The target is the secretion system C-terminal sorting domain-containing protein from Flavobacteriaceae, possibly a single domain of it.

Target sequence: MEGFSIYPNPVSNNVFTISSASSLEKQVKLYNTVGTLVLDKIVSNKQRINVSHLNAGIYILRVIENNKTATRKLVIK

Starting nanobody, numbered sequentially along the chain: QVQLVESGGGLVQAGGSLKVSCAASGRSISNDDVAWFRQAPGKEREFVSGIILGVIKLYADSVKGRFTISRDNTKNTVSLQMDSLKPEDTAVYYCAATDKDDYDIDNSKDWDYWGQGTQVTVSS

The predicted pose of the binder on its target:
Amino acid sequence: MEGFSIYPNPVSNNVFTISSASSLEKQVKLYNTVGTLVLDKIVSNKQRINVSHLNAGIYILRVIENNKTATRKLVIK
Amino acid sequence: QVQLVESGGGLVQAGGSLKVSCAASGRSISNDDVAWFRQAPGKEREFVSGIILGVIKLYADSVKGRFTISRDNTKNTVSLQMDSLKPEDTAVYYCAATDKDDYDIDNSKDWDYWGQGTQVTVSS
Repeated sequence: MEGFSIYPNPVSNNVFTISSASSLEKQVKLYNTVGTLVLDKIVSNKQRINVSHLNAGIYILRVIENNKTATRKLVIK
Repeated sequence: QVQLVESGGGLVQAGGSLKVSCAASGRSISNDDVAWFRQAPGKEREFVSGIILGVIKLYADSVKGRFTISRDNTKNTVSLQMDSLKPEDTAVYYCAATDKDDYDIDNSKDWDYWGQGTQVTVSS
């Protein structure tokens, strides 16, 4: 996925942002370390994503755009 | 610097099993993220499985339930047990490692260290 970025990471104020080179909608999935899906949203490019309902910890972020996938570690403080 | 060397590839019939191993030298990879990628002829290198942050095991959907990744930090090795093999699993299997925190796990270009690969061929 060209130009893929997440920020901030770590997330310290309950909000993070995802972006890529494309303005296409993105499906955002967040999994805890045992594989449980804890967030599943469709967002616009650079849309802020609220995670205030999630405990501090490490999560696996999967983002799907136009059949392309990016997988990142996300740290929530 | 770390060097990665894969072994254990070979020819196996469909439905069979094979274990590939990756030995690291030069430094310990116990604090690295580690992964297996594979590349079939004419295709791009694709993520197969990884161990992230020492404990989180990830699998591509195409291999989930059939492949098992494991790590032995005492031997500085990473292994991939491949069961119920299919002809579409035929590829060169590559071991990869990185000590980066912020990267795209699915993107082979984001991994820093690579072995030379080991050929796995599954006949029908």

All structures and binding effects here are computed predictions, not experimental measurements.

The first candidate changes I to M at position 56 and L to W at position 58, both in the binder's CDR2. Predicted binding stays about level. M56 keeps the isoleucine's contacts with target T33 and I60. W58 rests against target Y31 and I60, where leucine only grazed I60, and binder D106 gains a salt bridge to target R62. The added contacts bring no clear benefit, and the starting design remains the running best.

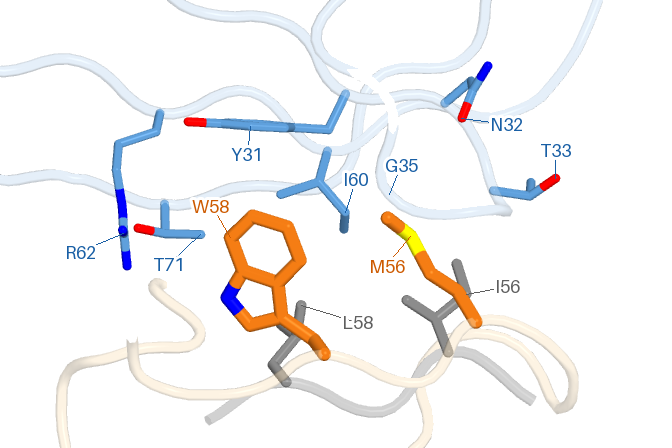
I to M at position 56 and L to W at position 58 near target Y31, T33 and I60, with old side chains gray, new ones orange and target residues blue. Only one of the repeated predictions is pictured each time, with dashes for its possible hydrogen bonds; a bond that most other predictions lack is treated as absent in the text.

Benchmarked against the running best, a candidate with D to N at position 101 and I to T at position 105, both in CDR3, ranks far lower for predicted binding. It has no reliable pose. D101 only brushed target K73, whereas I105 lay against target T71 and shared a backbone hydrogen bond with it. The smaller, more polar threonine may support that pairing poorly, though either substitution could be responsible.

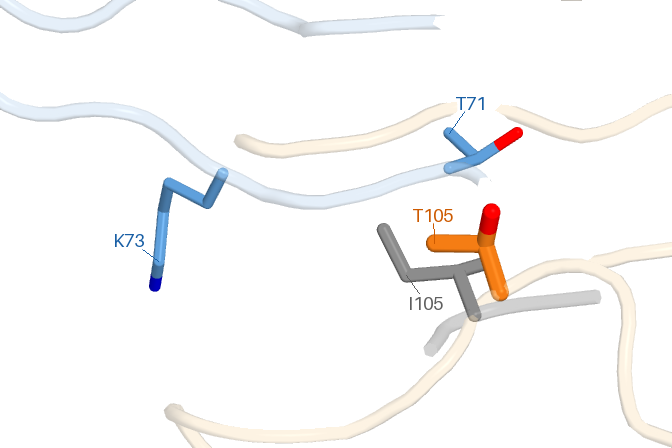
I to T at position 105, with target T71 and K73.

With D to N at position 33 in CDR1 and I to F at position 52 in CDR2, modelled binding seems weaker than for the running best. The complex cannot be placed with confidence. Both original residues met target K73, D33 through a salt bridge and I52 through nonpolar contact. Asparagine removes the complementary charge, and phenylalanine may crowd the lysine.

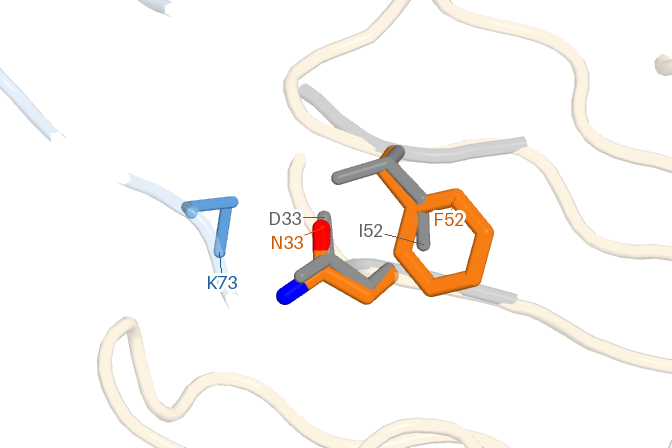
D to N at position 33 and I to F at position 52 beside target K73, laid onto the earlier design's pose.

The predicted verdict on Y to H at position 103 and D to E at position 106, both in CDR3, is essentially unchanged binding. H103 loses the tyrosine's backbone hydrogen bond to target R72. The longer E106 gives up the bond to the backbone of target T71 but keeps a hydrogen bond to that residue and forms a salt bridge with target R62. Binder I105 also picks up contact with R72. Gains and losses may cancel, and neither substitution is kept.

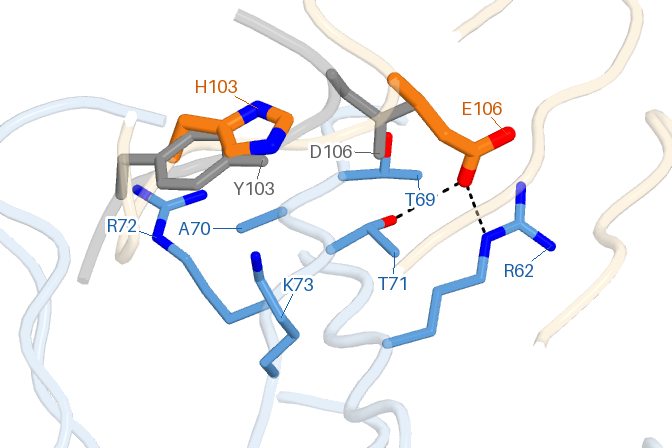
Y to H at position 103 and D to E at position 106, with target R62, T71 and R72.

Our model estimates that D to S at position 101 with Y to R at position 103 greatly diminishes binding. No dependable pose emerges. The original residues lay by target K73 and R72, so removing an acid and adding a base plausibly sets up repulsion from this positive patch.

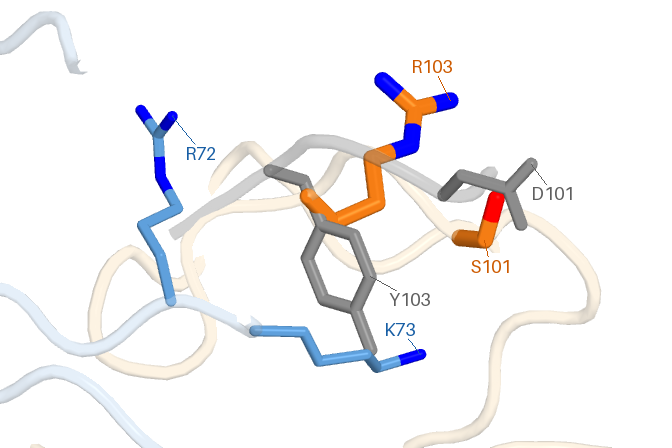
D to S at position 101 and Y to R at position 103, with target R72 and K73.

Given D to F at position 101 and D to E at position 106, predicted binding rises sharply. Where aspartate hardly reached target K73, F101 lies against K73 and V75 and makes a backbone hydrogen bond to K73. The ring suits valine and the nonpolar stem of lysine. E106 touches target T71 but lacks the aspartate's hydrogen bonds in this pose. F101 looks the likelier contributor, although it is not tested alone. This candidate becomes the running best.

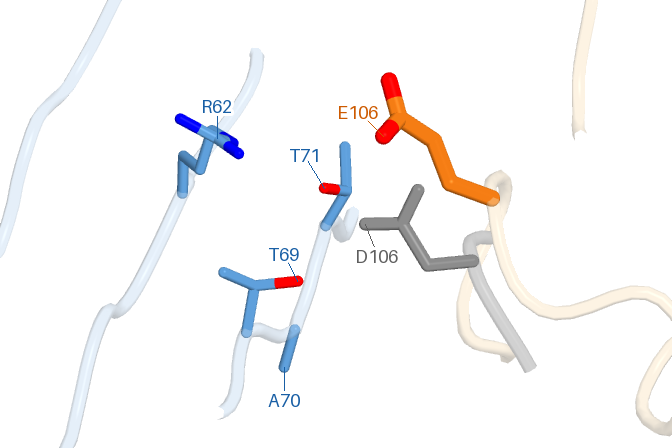
D to E at position 106, with target R62, T69, A70 and T71.

Set against this new running best, the candidate with G to K at position 54 and I to V at position 56, both in CDR2, ranks higher for predicted binding. Position 54 has no stable target contact before or after, and the shorter V56 keeps target T33 while losing I60. The contacts do not explain the gain. Both substitutions carry forward.

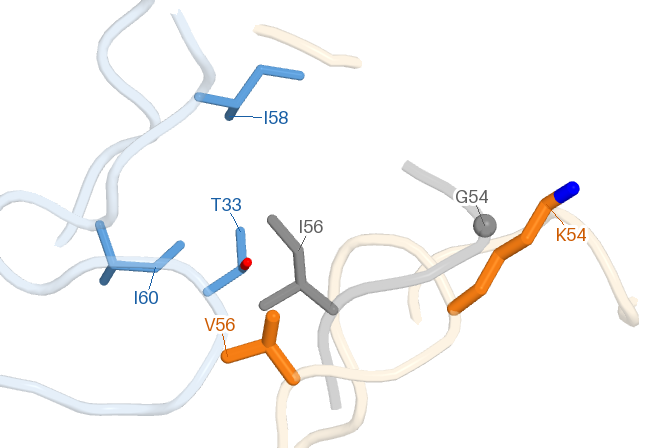
G to K at position 54 and I to V at position 56, with target T33, I58 and I60.

For L to V at position 53 in CDR2 with Y to D at position 103, computed binding seems far weaker than for the running best. V53 still meets target I58 and K73, and D103 retains the backbone hydrogen bond to target R72 while adding a salt bridge to K73. However, binder F101 loses a contact it has in the running best, with target I58. Smaller side chains may loosen the nonpolar packing by more than a salt bridge can repay.

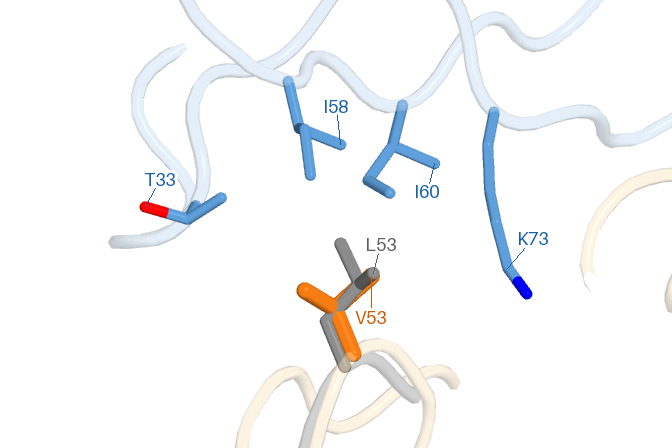
L to V at position 53, with target I58, I60 and K73.

The model's verdict on I to R at position 52 and D to Y at position 104 in CDR3 is greatly reduced binding. The pose becomes uncertain. Arginine puts a positive charge where isoleucine lay against target K73. D104 sat on target A70 and hydrogen bonded to the backbone of T71, an arrangement that a bulky tyrosine is unlikely to reproduce.

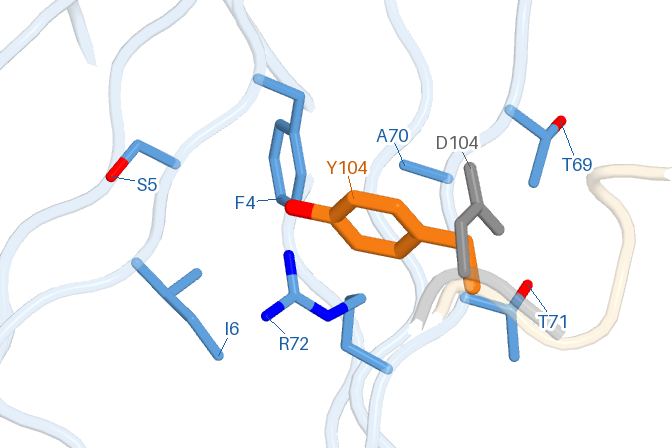
D to Y at position 104 near target A70, T71 and R72, laid onto the earlier design's pose.

Our model estimates that V to D at position 55 in CDR2 with E to N at position 106 strongly boosts binding. Neither residue at 55 makes lasting target contact. In the running best, E106 has a salt bridge to target R62 and a hydrogen bond to T71. N106 gives up the salt bridge, settles against target T69 and A70, and hydrogen bonds to both the side chain and backbone of T71. A short amide may fit this strand more closely, though D55 could contribute indirectly. The pair joins the running best.

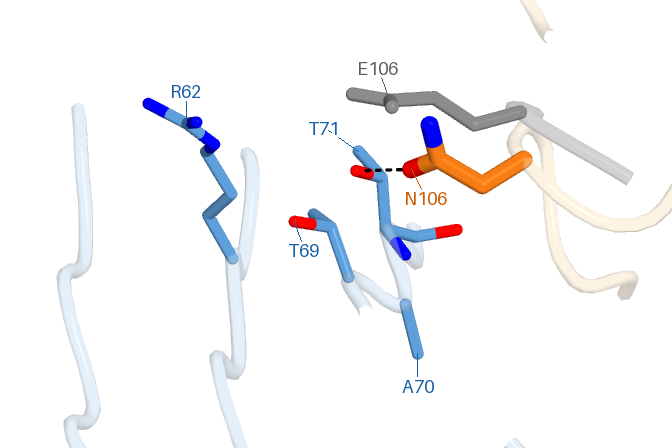
E to N at position 106, with target R62, T69, A70 and T71.

With L to M at position 53 and D to E at position 102 in CDR3, predicted binding drops steeply. M53 keeps target I58 and K73 and adds I60, and E102 preserves the salt bridge to target R72. Yet binder F101 loses its backbone hydrogen bond to K73, suggesting that one or both longer side chains shift CDR3 along the target strand.

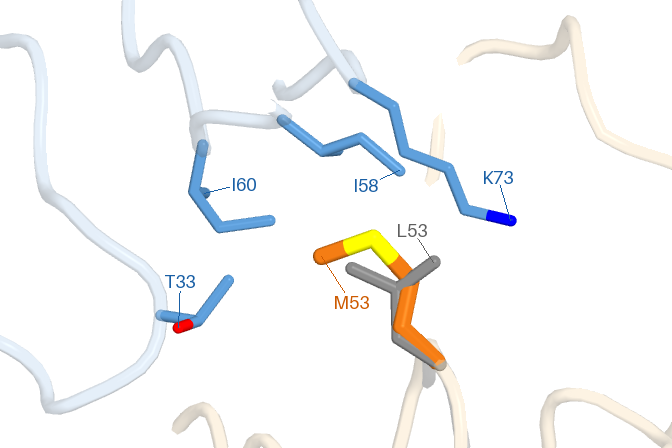
L to M at position 53, with target I58, I60 and K73.

Compared with the running best, the candidate carrying D to N at position 33 and Y to M at position 103 ranks far lower for predicted binding. Its placement is unresolved. N33 cannot make the salt bridge to target K73, and methionine replaces the ring of a residue whose backbone bonded to target R72. Both candidates containing N33 fare worse, which points to the charge without isolating it.

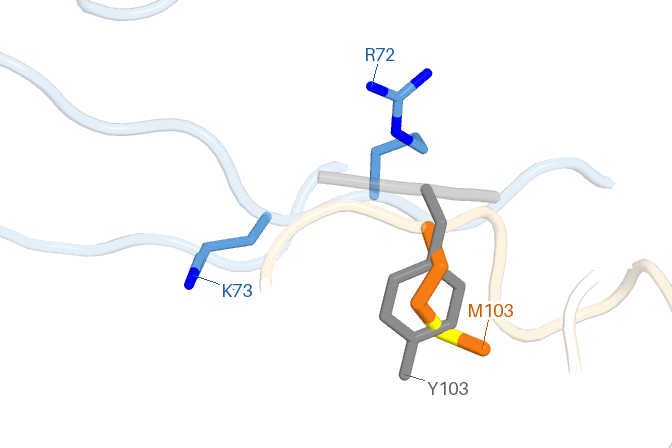
Y to M at position 103, with target R72 and K73.

For Y to F at position 103 with D to R at position 104, modelled binding seems much weaker than for the running best. No trustworthy pose is found. Phenylalanine removes only a hydroxyl. Arginine is the stronger suspect, since it replaces the acid that bonded to the backbone of target T71 and brings positive charge near target R72.

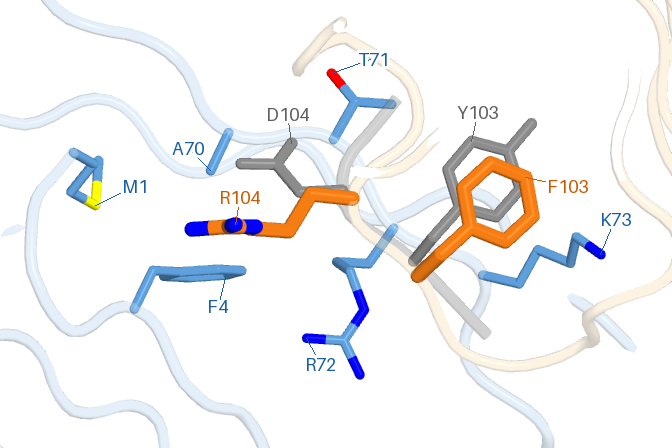
Y to F at position 103 and D to R at position 104, with target A70, T71 and R72.

The computed verdict on Y to K at position 103 and N to Q at position 106 is much reduced binding. K103 keeps the backbone hydrogen bond to target R72 but places like charges close together. Q106 still meets target T69, A70 and T71, yet loses the bond to the T71 backbone, perhaps because of its extra length. Either change may account for the decline.

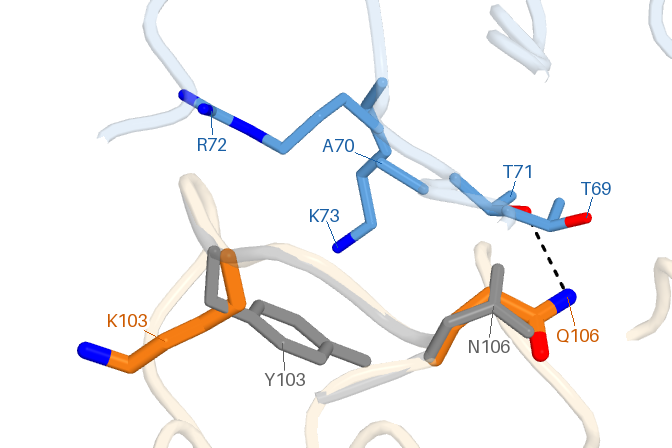
Y to K at position 103 and N to Q at position 106, with target T69, T71 and R72.

Our model estimates that I to T at position 52 with F to E at position 101 sharply diminishes binding. It yields no convincing pose. In the running best, I52 contacts target I60 and K73, while F101 covers I58, K73 and V75. Polar replacements probably leave this nonpolar surface poorly covered, even with an acid near the lysine.

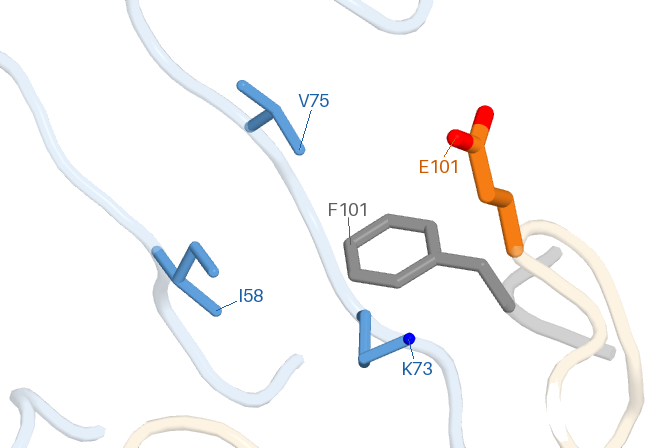
F to E at position 101, with target I58, K73 and V75.

Given I to S at position 52 and L to K at position 58, predicted binding falls a long way. The pose is again uncertain. Serine is too small and polar to replace the isoleucine against target I60 and K73. L58 only skimmed target I60 and T71, but lysine there may be repelled by target R62.

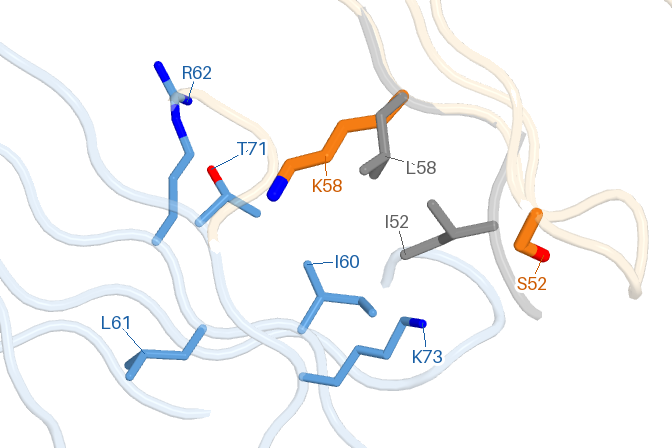
I to S at position 52 and L to K at position 58 near target I60, R62 and K73, laid onto the earlier design's pose.

The best design overall carries G to K at position 54, V to D at 55, I to V at 56, D to F at 101 and D to N at 106. It has a confidently modelled interface and far better predicted binding than the start.

Final sequence: QVQLVESGGGLVQAGGSLKVSCAASGRSISNDDVAWFRQAPGKEREFVSGIILKDVKLYADSVKGRFTISRDNTKNTVSLQMDSLKPEDTAVYYCAATDKFDYDINNSKDWDYWGQGTQVTVSS

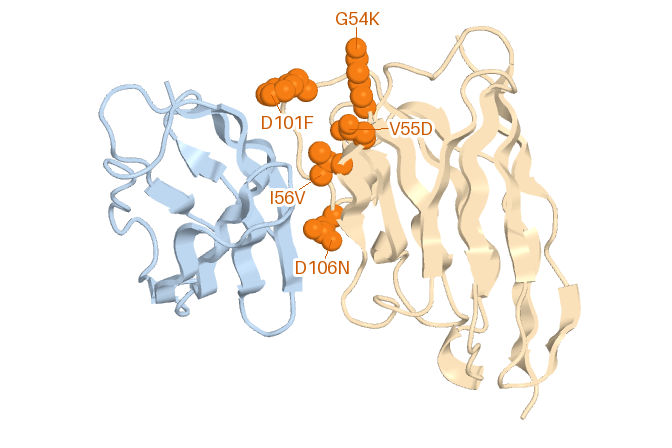
The final complex, with the target pale blue, the binder pale orange and side chains that differ from the start as orange spheres.

The predictions favor a binder whose CDR3 runs along the target strand from T69 to V75, hydrogen bonding through backbone atoms at T71, R72 and K73. On the binder, they favor an aromatic F101 over target I58, K73 and V75, with I105 and the short, polar D104 and N106 around T71. Binder D33 and D102 supply acids for target K73 and R72, and framework D61 pairs with target R62, although binder K64 puts a like charge nearby. Medium-sized aliphatic residues, binder I52, L53 and V56, cover target I58, I60, T33 and the stem of K73. Tyrosine is the safest choice at binder position 103, where only histidine appears in a candidate that holds level.

The predictions disfavor new positive charges near target R62, R72 and K73, loss of the acid at binder position 33, and polar or bulky replacements at 52. They also caution against accepting an extra contact or salt bridge that disturbs F101. Because every substitution comes paired with another, these preferences for individual positions remain inferences.